# Mutating a minibinder against an Enterococcus DUF7000 protein

A loop tyrosine, contacted by two binder helices at once, was the landmark of this site on the DUF7000 domain-containing protein from Enterococcus. Nearby lay strands and loops rich in aromatic side chains, with several arginines among them.

Target sequence: MEKKLLDDIEVYRKFVFSESAICTTYETLMRFVSRLRSDLLKKTNQYRVGYLSPGYMDYTYFSFYDTHLRSKQLRFGIVLNHHQLQFELWVMAQNAEQQQIYWEKLKDLEWNQEKEAMPRYTVLDTVIEATPDFSDLDQLSDTILTKALAEAKRIYPFLG

Starting minibinder, 92 residues: GKQEAQDVMQKLAFLFDLLMIVAGVSKDDVMKTQNELYNYMDNGNDDQAIELIMKKVDELKEKNKDNPLFTAVMKAVIKAADKMRKEIEKLQ

Predicted structure:
Amino acid sequence: MEKKLLDDIEVYRKFVFSESAICTTYETLMRFVSRLRSDLLKKTNQYRVGYLSPGYMDYTYFSFYDTHLRSKQLRFGIVLNHHQLQFELWVMAQNAEQQQIYWEKLKDLEWNQEKEAMPRYTVLDTVIEATPDFSDLDQLSDTILTKALAEAKRIYPFLG
Amino acid sequence: GKQEAQDVMQKLAFLFDLLMIVAGVSKDDVMKTQNELYNYMDNGNDDQAIELIMKKVDELKEKNKDNPLFTAVMKAVIKAADKMRKEIEKLQ
């Protein structure tokens, strides 16, 4: 235990320092998700957009929803999954009780066919950009938002 | 006004996340609690968001009473919650 921690601290020291590639990349990713949120506000008249949740090097996300989804205690989320470095679209319920209720209703849908159990945080989730190309952030933002809105449109009829 | 209330709520949410981490709450439970919190915040259910936060503070307080870092963050959370309550009153 002490040796593993000491070894891990040295890995941390080696890669997580001021102006390191990891620190500058993390800042860039966080700014990009914030920009995605702002761009979504400009791209749609249908949806309200929620607060940005920064996470802890796991999931950085924000929600979008309309009055219909709000009445159902549901919302979409655009999620940067840091561990896989991919963008995902989530459908989230208000709490665990509503999550269980909606999972029973939605578990047999096409997006859930590969899932053997209720997901930890969602009632439906799908990858919308598995290999994001960060070389052109304007194009990446447009690609992610176009795919997210198109997929949300496909999912929407099943959300009540 | 409205922007000030949103800024206060975001700061409160950040301090609350820090509190849970300092208290040793598992990553999974932090994420689940955060999801429920942001659902309240996104719906404008600020009173329910504050209630969720303060309930969790009460649950964690006794087990962490001897941790000075927890106590410092908890005081910041309570102060931010009080400020948020005042912002809610201004909007009514």

The tyrosine was target Y51, flanked by binder Q6 and Q10 from helix 1 and Y38 and M41 from helix 2. Helix 2 supplied most of the remaining interface. All structures and changes in binding described here were computed, and none was measured. Each step was compared with the parent, meaning the best design up to that point.

## 1. Q34D

Predicted affinity increased with Q34D in helix 2, and the variant became the parent. Glutamine had hydrogen-bonded to target S53. Aspartate kept that bond and added one to target Y61, which also gained a bond from binder N35. A short carboxylate probably suited these neighbouring hydroxyl groups better than the longer amide.

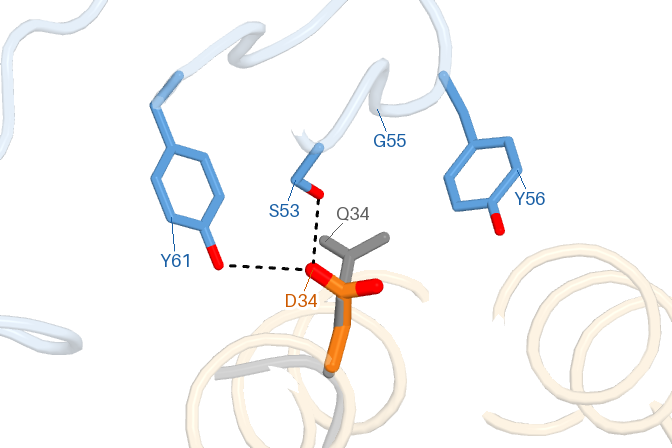
Q34D with target S53, Y56 and Y61, showing the old side chain in gray, the new one in orange and the target residues in blue. In every panel, a dashed line is a polar contact in that particular model; the discussion ignores those that don't recur across predictions.

## 2. D46Y

D46Y, in helix 3, left predicted affinity about the same and was not kept. Aspartate had no stable contact with the target, whereas tyrosine hydrogen-bonded to target Y51. Meanwhile, binder N35 traded its bond to target Y61 for one to the backbone of target A93, and binder M31 lost contact with target Y59. The gains and losses may have cancelled.

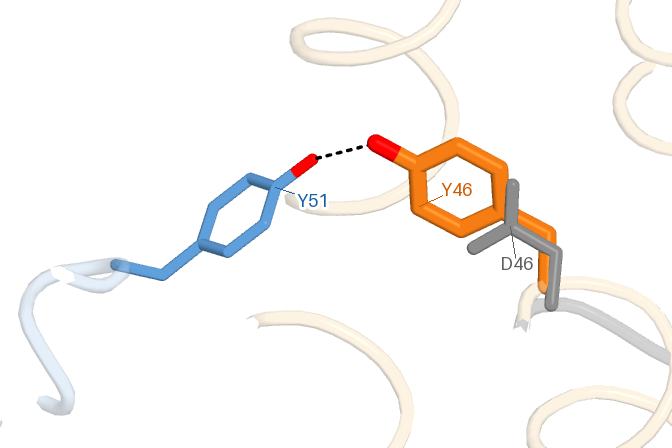
D46Y beside target Y51.

## 3. M9Y

The helix 1 mutation M9Y was far inferior by the score and was dropped. Methionine had only grazed target Y51, and the tyrosine variant could not be placed reliably on the target. The rigid ring may have been hard to accommodate, but there were no dependable contacts to test that idea.

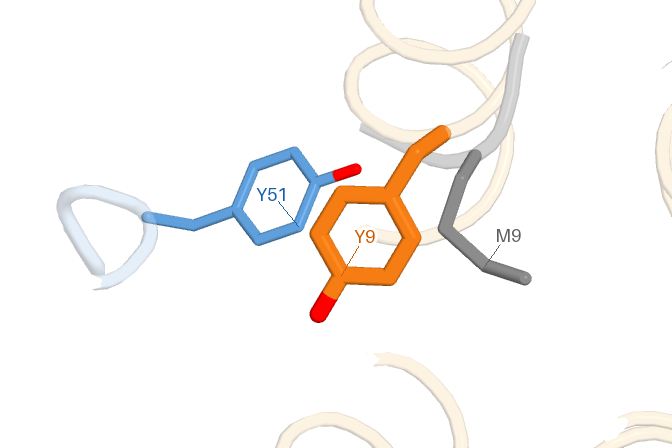
M9Y, overlaid on the parent's pose, with target Y51.

## 4. N35I

With N35I in helix 2, predicted affinity was much higher, and the mutation joined Q34D in the parent. Asparagine had hydrogen-bonded to target Y61 and rested against target M92. Isoleucine gave up that bond but lay against both M92 and Y121 of the target, while its backbone bonded to target R75. This methionine and aromatic surface apparently suited a branched hydrocarbon better than a polar amide, which is costly to remove from water.

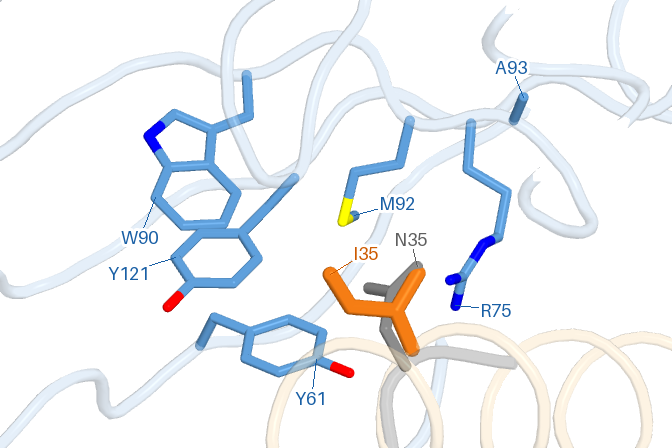
N35I among target Y61, R75, M92 and Y121.

## 5. F14V

F14V made little difference to predicted affinity, so the parent stood. The helix 1 phenylalanine had no persistent target contact. Valine merely brushed target P54, and binder M9 settled against target Y51. Neither side chain at position 14 seemed to contribute much to the interface.

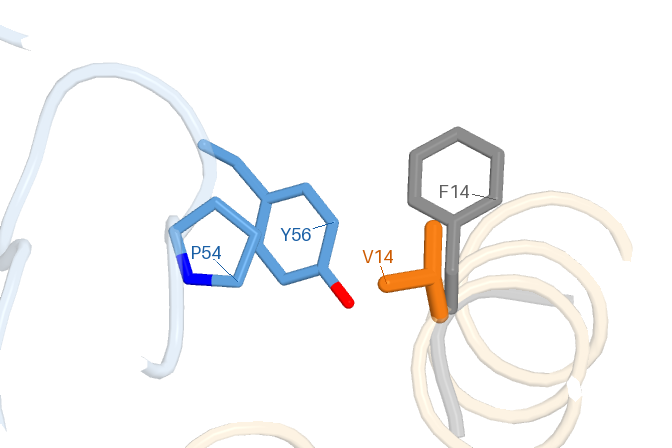
F14V near target P54 and Y56.

## 6. Y40W

By the score, Y40W in helix 2 was about level with the parent, and it was set aside. Tyrosine and tryptophan both leaned against target Q94, and the larger ring found no additional partner.

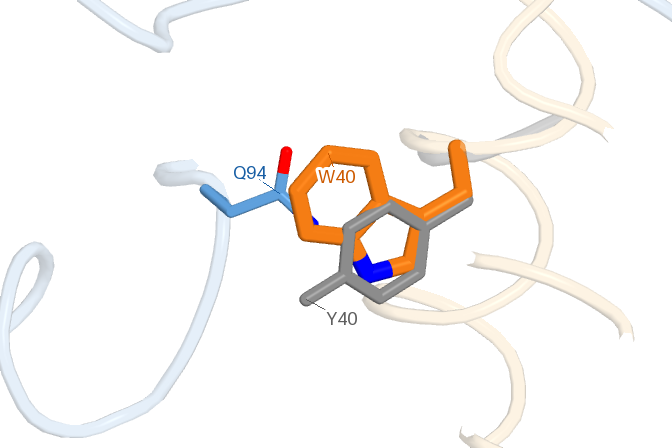
Y40W next to target Q94.

## 7. M31V

Predicted affinity held roughly steady with M31V, and methionine was retained. From helix 2, it had reached into an aromatic cluster formed by target Y59, Y61, W90 and Y121. The shorter valine touched only Y59 and Y121. The contacts did not explain why losing the others cost so little.

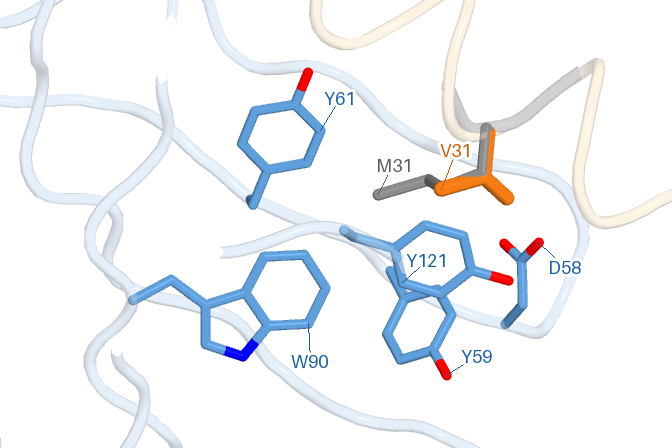
M31V with target Y59, Y61, W90 and Y121.

## 8. N39G

N39G was superior by the score and was carried forward alongside Q34D and N35I. Asparagine had pressed against target R75 and Q94, which glycine scarcely reached. Glycine usually destabilizes a helix, so removing this helix 2 side chain presumably brought a compensating benefit. It may have relieved crowding or avoided burying a polar group, although the contacts alone did not settle the cause.

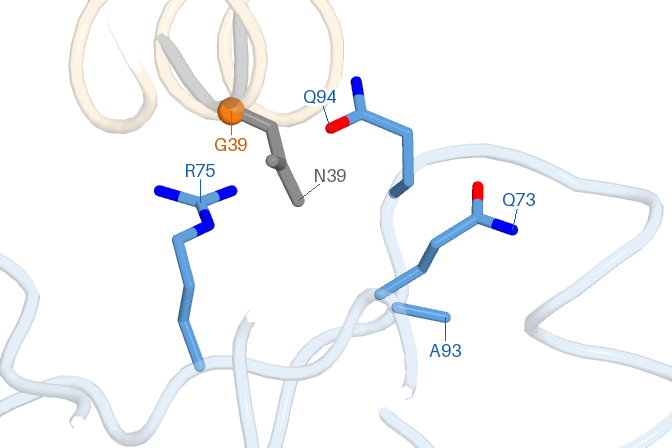
N39G with target Q73, R75, A93 and Q94.

## 9. N45E

No appreciable change in predicted affinity followed N45E, which was not adopted. Asparagine, in the loop after helix 2, had no lasting target contact, while glutamate formed a salt bridge with target R70. Ion pairs at the edge of an interface often barely repay the cost of shedding water, which may have been the case here.

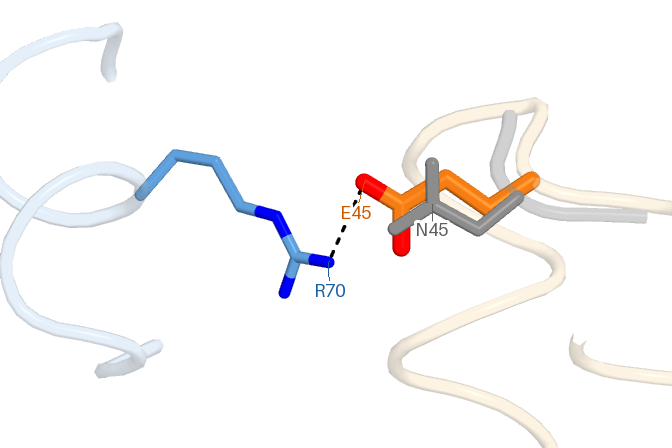
N45E beside target R70.

## 10. K32R

K32R in helix 2 roughly tied with the parent by the score, and lysine stayed. Both side chains lay along target Y121, and arginine added a hydrogen bond to the backbone of target R120. Either long, basic residue appeared adequate against the ring.

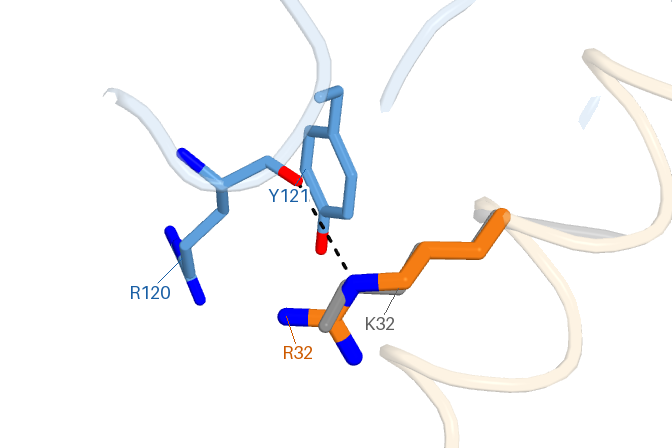
K32R with target R120 and Y121.

## 11. K27R

Predicted affinity was essentially unchanged by K27R, also in helix 2, and the parent was kept. Lysine had made only glancing contact with target Y56, D58 and H83. Arginine rested on Y56 and hydrogen-bonded to its backbone, but restraining a flexible side chain may have offset the closer fit.

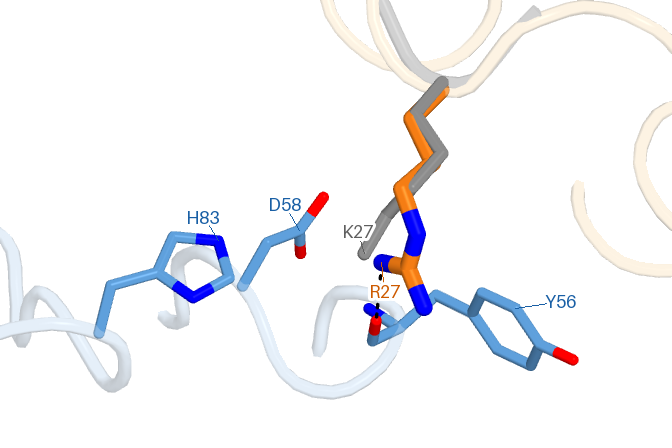
K27R near target Y56, D58 and H83.

## 12. D42L

D42L decreased predicted affinity and was rejected. In the parent, this aspartate near the end of helix 2 touched target G50 and Y65, hydrogen-bonded to target S63 and the backbone of target Y51, and formed a salt bridge with target R75. Leucine preserved a bond from its own backbone to Y65 and sat against Y65 and R75, but it lost the side-chain hydrogen bonds and the salt bridge. Nonpolar contact was probably a poor substitute in a pocket lined with hydrogen-bond donors and a positive charge.

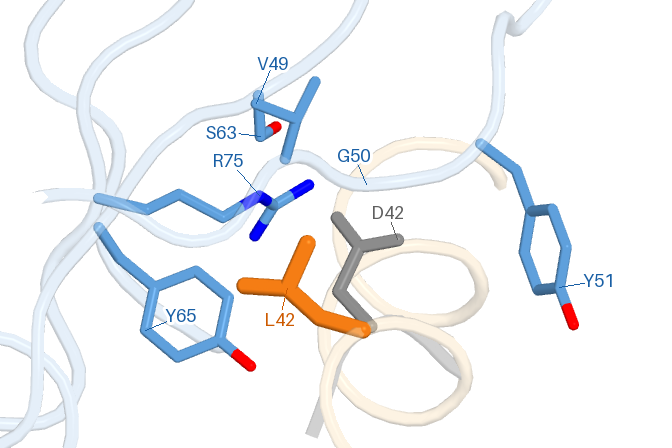
D42L among target G50, Y51, S63, Y65 and R75.

## 13. D46Y

Repeated on the current parent, D46Y again gave similar predicted affinity and was left out. Tyrosine once more hydrogen-bonded to target Y51 where aspartate had no regular partner. This time no contacts changed elsewhere, which suggested that the bond itself offered little net benefit.

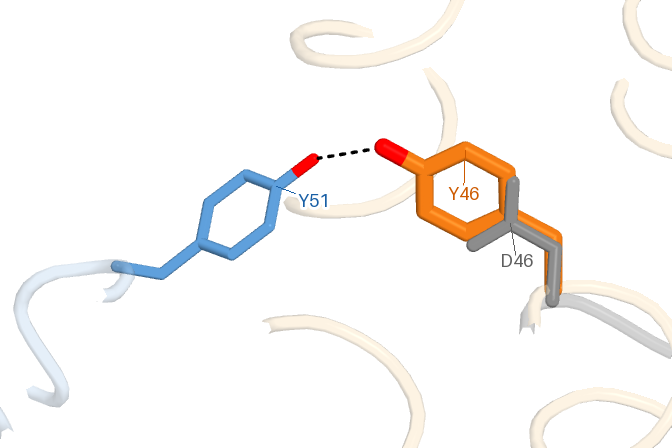
D46Y and target Y51.

## 14. Q6R

The Q6R variant was comparable to the parent by the score and did not replace it. Glutamine and arginine each lay against target Y51 from helix 1, and the added charge found no partner on the target.

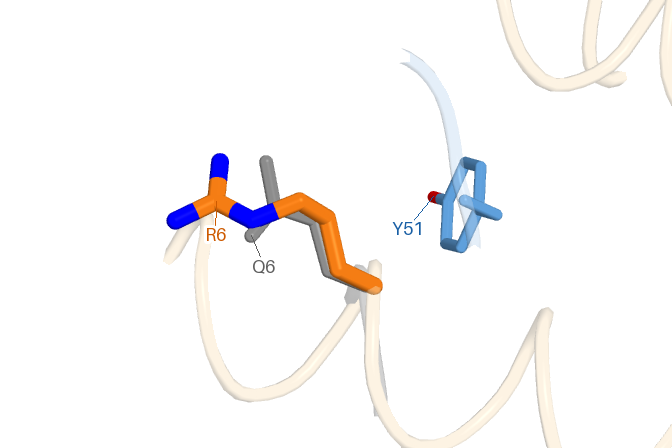
Q6R alongside target Y51.

## 15. G39Q

Predicted affinity was lower with G39Q, so glycine remained. Glutamine made fuller contact with target R75 and Q94 and hydrogen-bonded to the backbone of target A93, while the backbone of binder Y38 gained a bond to R75. Like asparagine before it, glutamine touched more of the target than glycine yet was inferior by the score. Both results fitted a tight spot where an amide side chain cost more than its contacts returned.

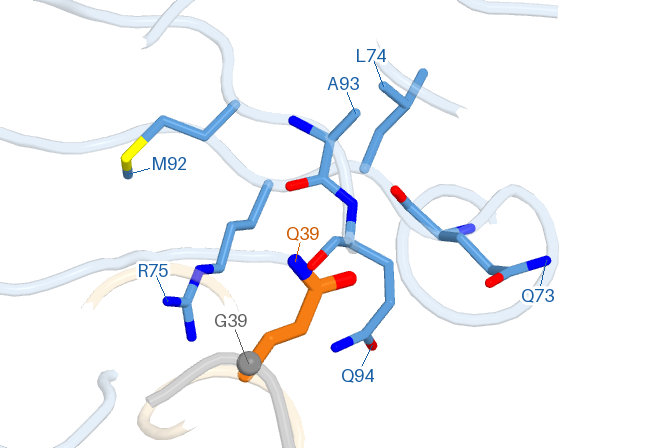
G39Q with target R75, M92, A93 and Q94.

## 16. Q10R

Q10R in helix 1 had no clear effect on predicted affinity and was not taken forward. Arginine maintained the contact with target Y51 but lost glutamine's hydrogen bond to the backbone of target L52, so that bond seemed dispensable.

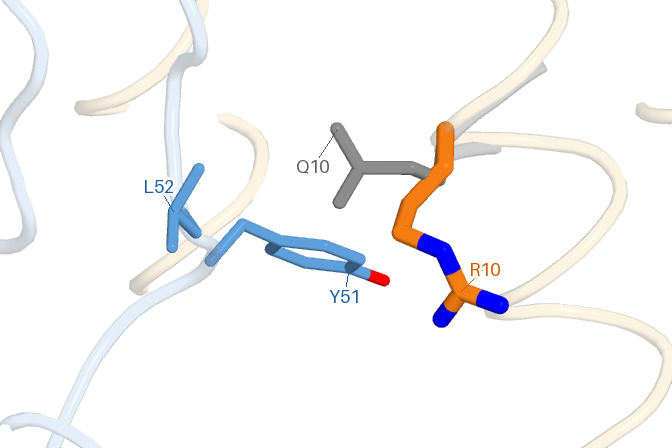
Q10R beside target Y51 and L52.

## The final design and what the target favored

The best design combined Q34D, N35I and N39G, all in helix 2. Its predicted affinity was far higher than that of the start, and its interface was modelled with confidence.

Final sequence: GKQEAQDVMQKLAFLFDLLMIVAGVSKDDVMKTDIELYGYMDNGNDDQAIELIMKKVDELKEKNKDNPLFTAVMKAVIKAADKMRKEIEKLQ

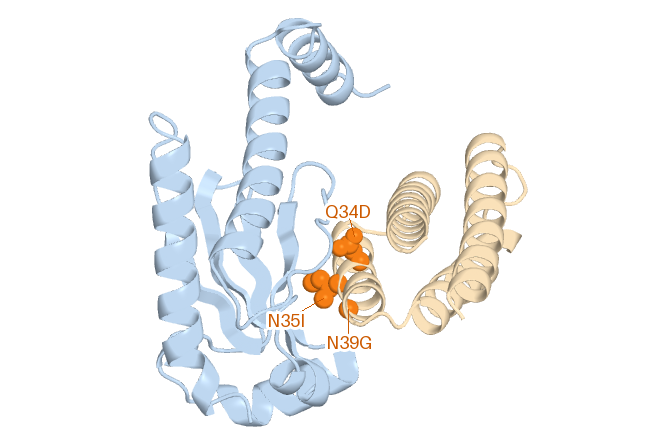
The whole final complex, with the target in pale blue, the binder in pale orange and the side chains that differ from the start as orange spheres.

The predictions favored a binder whose helix 2 matched each patch of the target in turn. That meant aspartate at 34 for the hydroxyls of target S53 and Y61, and a hydrophobic isoleucine at 35 against target M92 and Y121. It also meant glycine at 39 beside target R75 and Q94, and aspartate at 42 for the polar pocket around target S63 and R75.

Binder Y38 and M41 covered target Y51 but were never varied. Position 31 accepted either methionine or valine against the aromatic cluster, and positions 6, 10, 14 and 40 tolerated the replacements tried. Added polar contacts from positions 27, 32, 45 and 46 brought no clear predicted gain.

The predictions argued against tyrosine at binder position 9, asparagine at 35, an amide side chain at 39 and leucine at 42. They favored the appropriate size and polarity along the middle of helix 2 over extra contacts around its edges.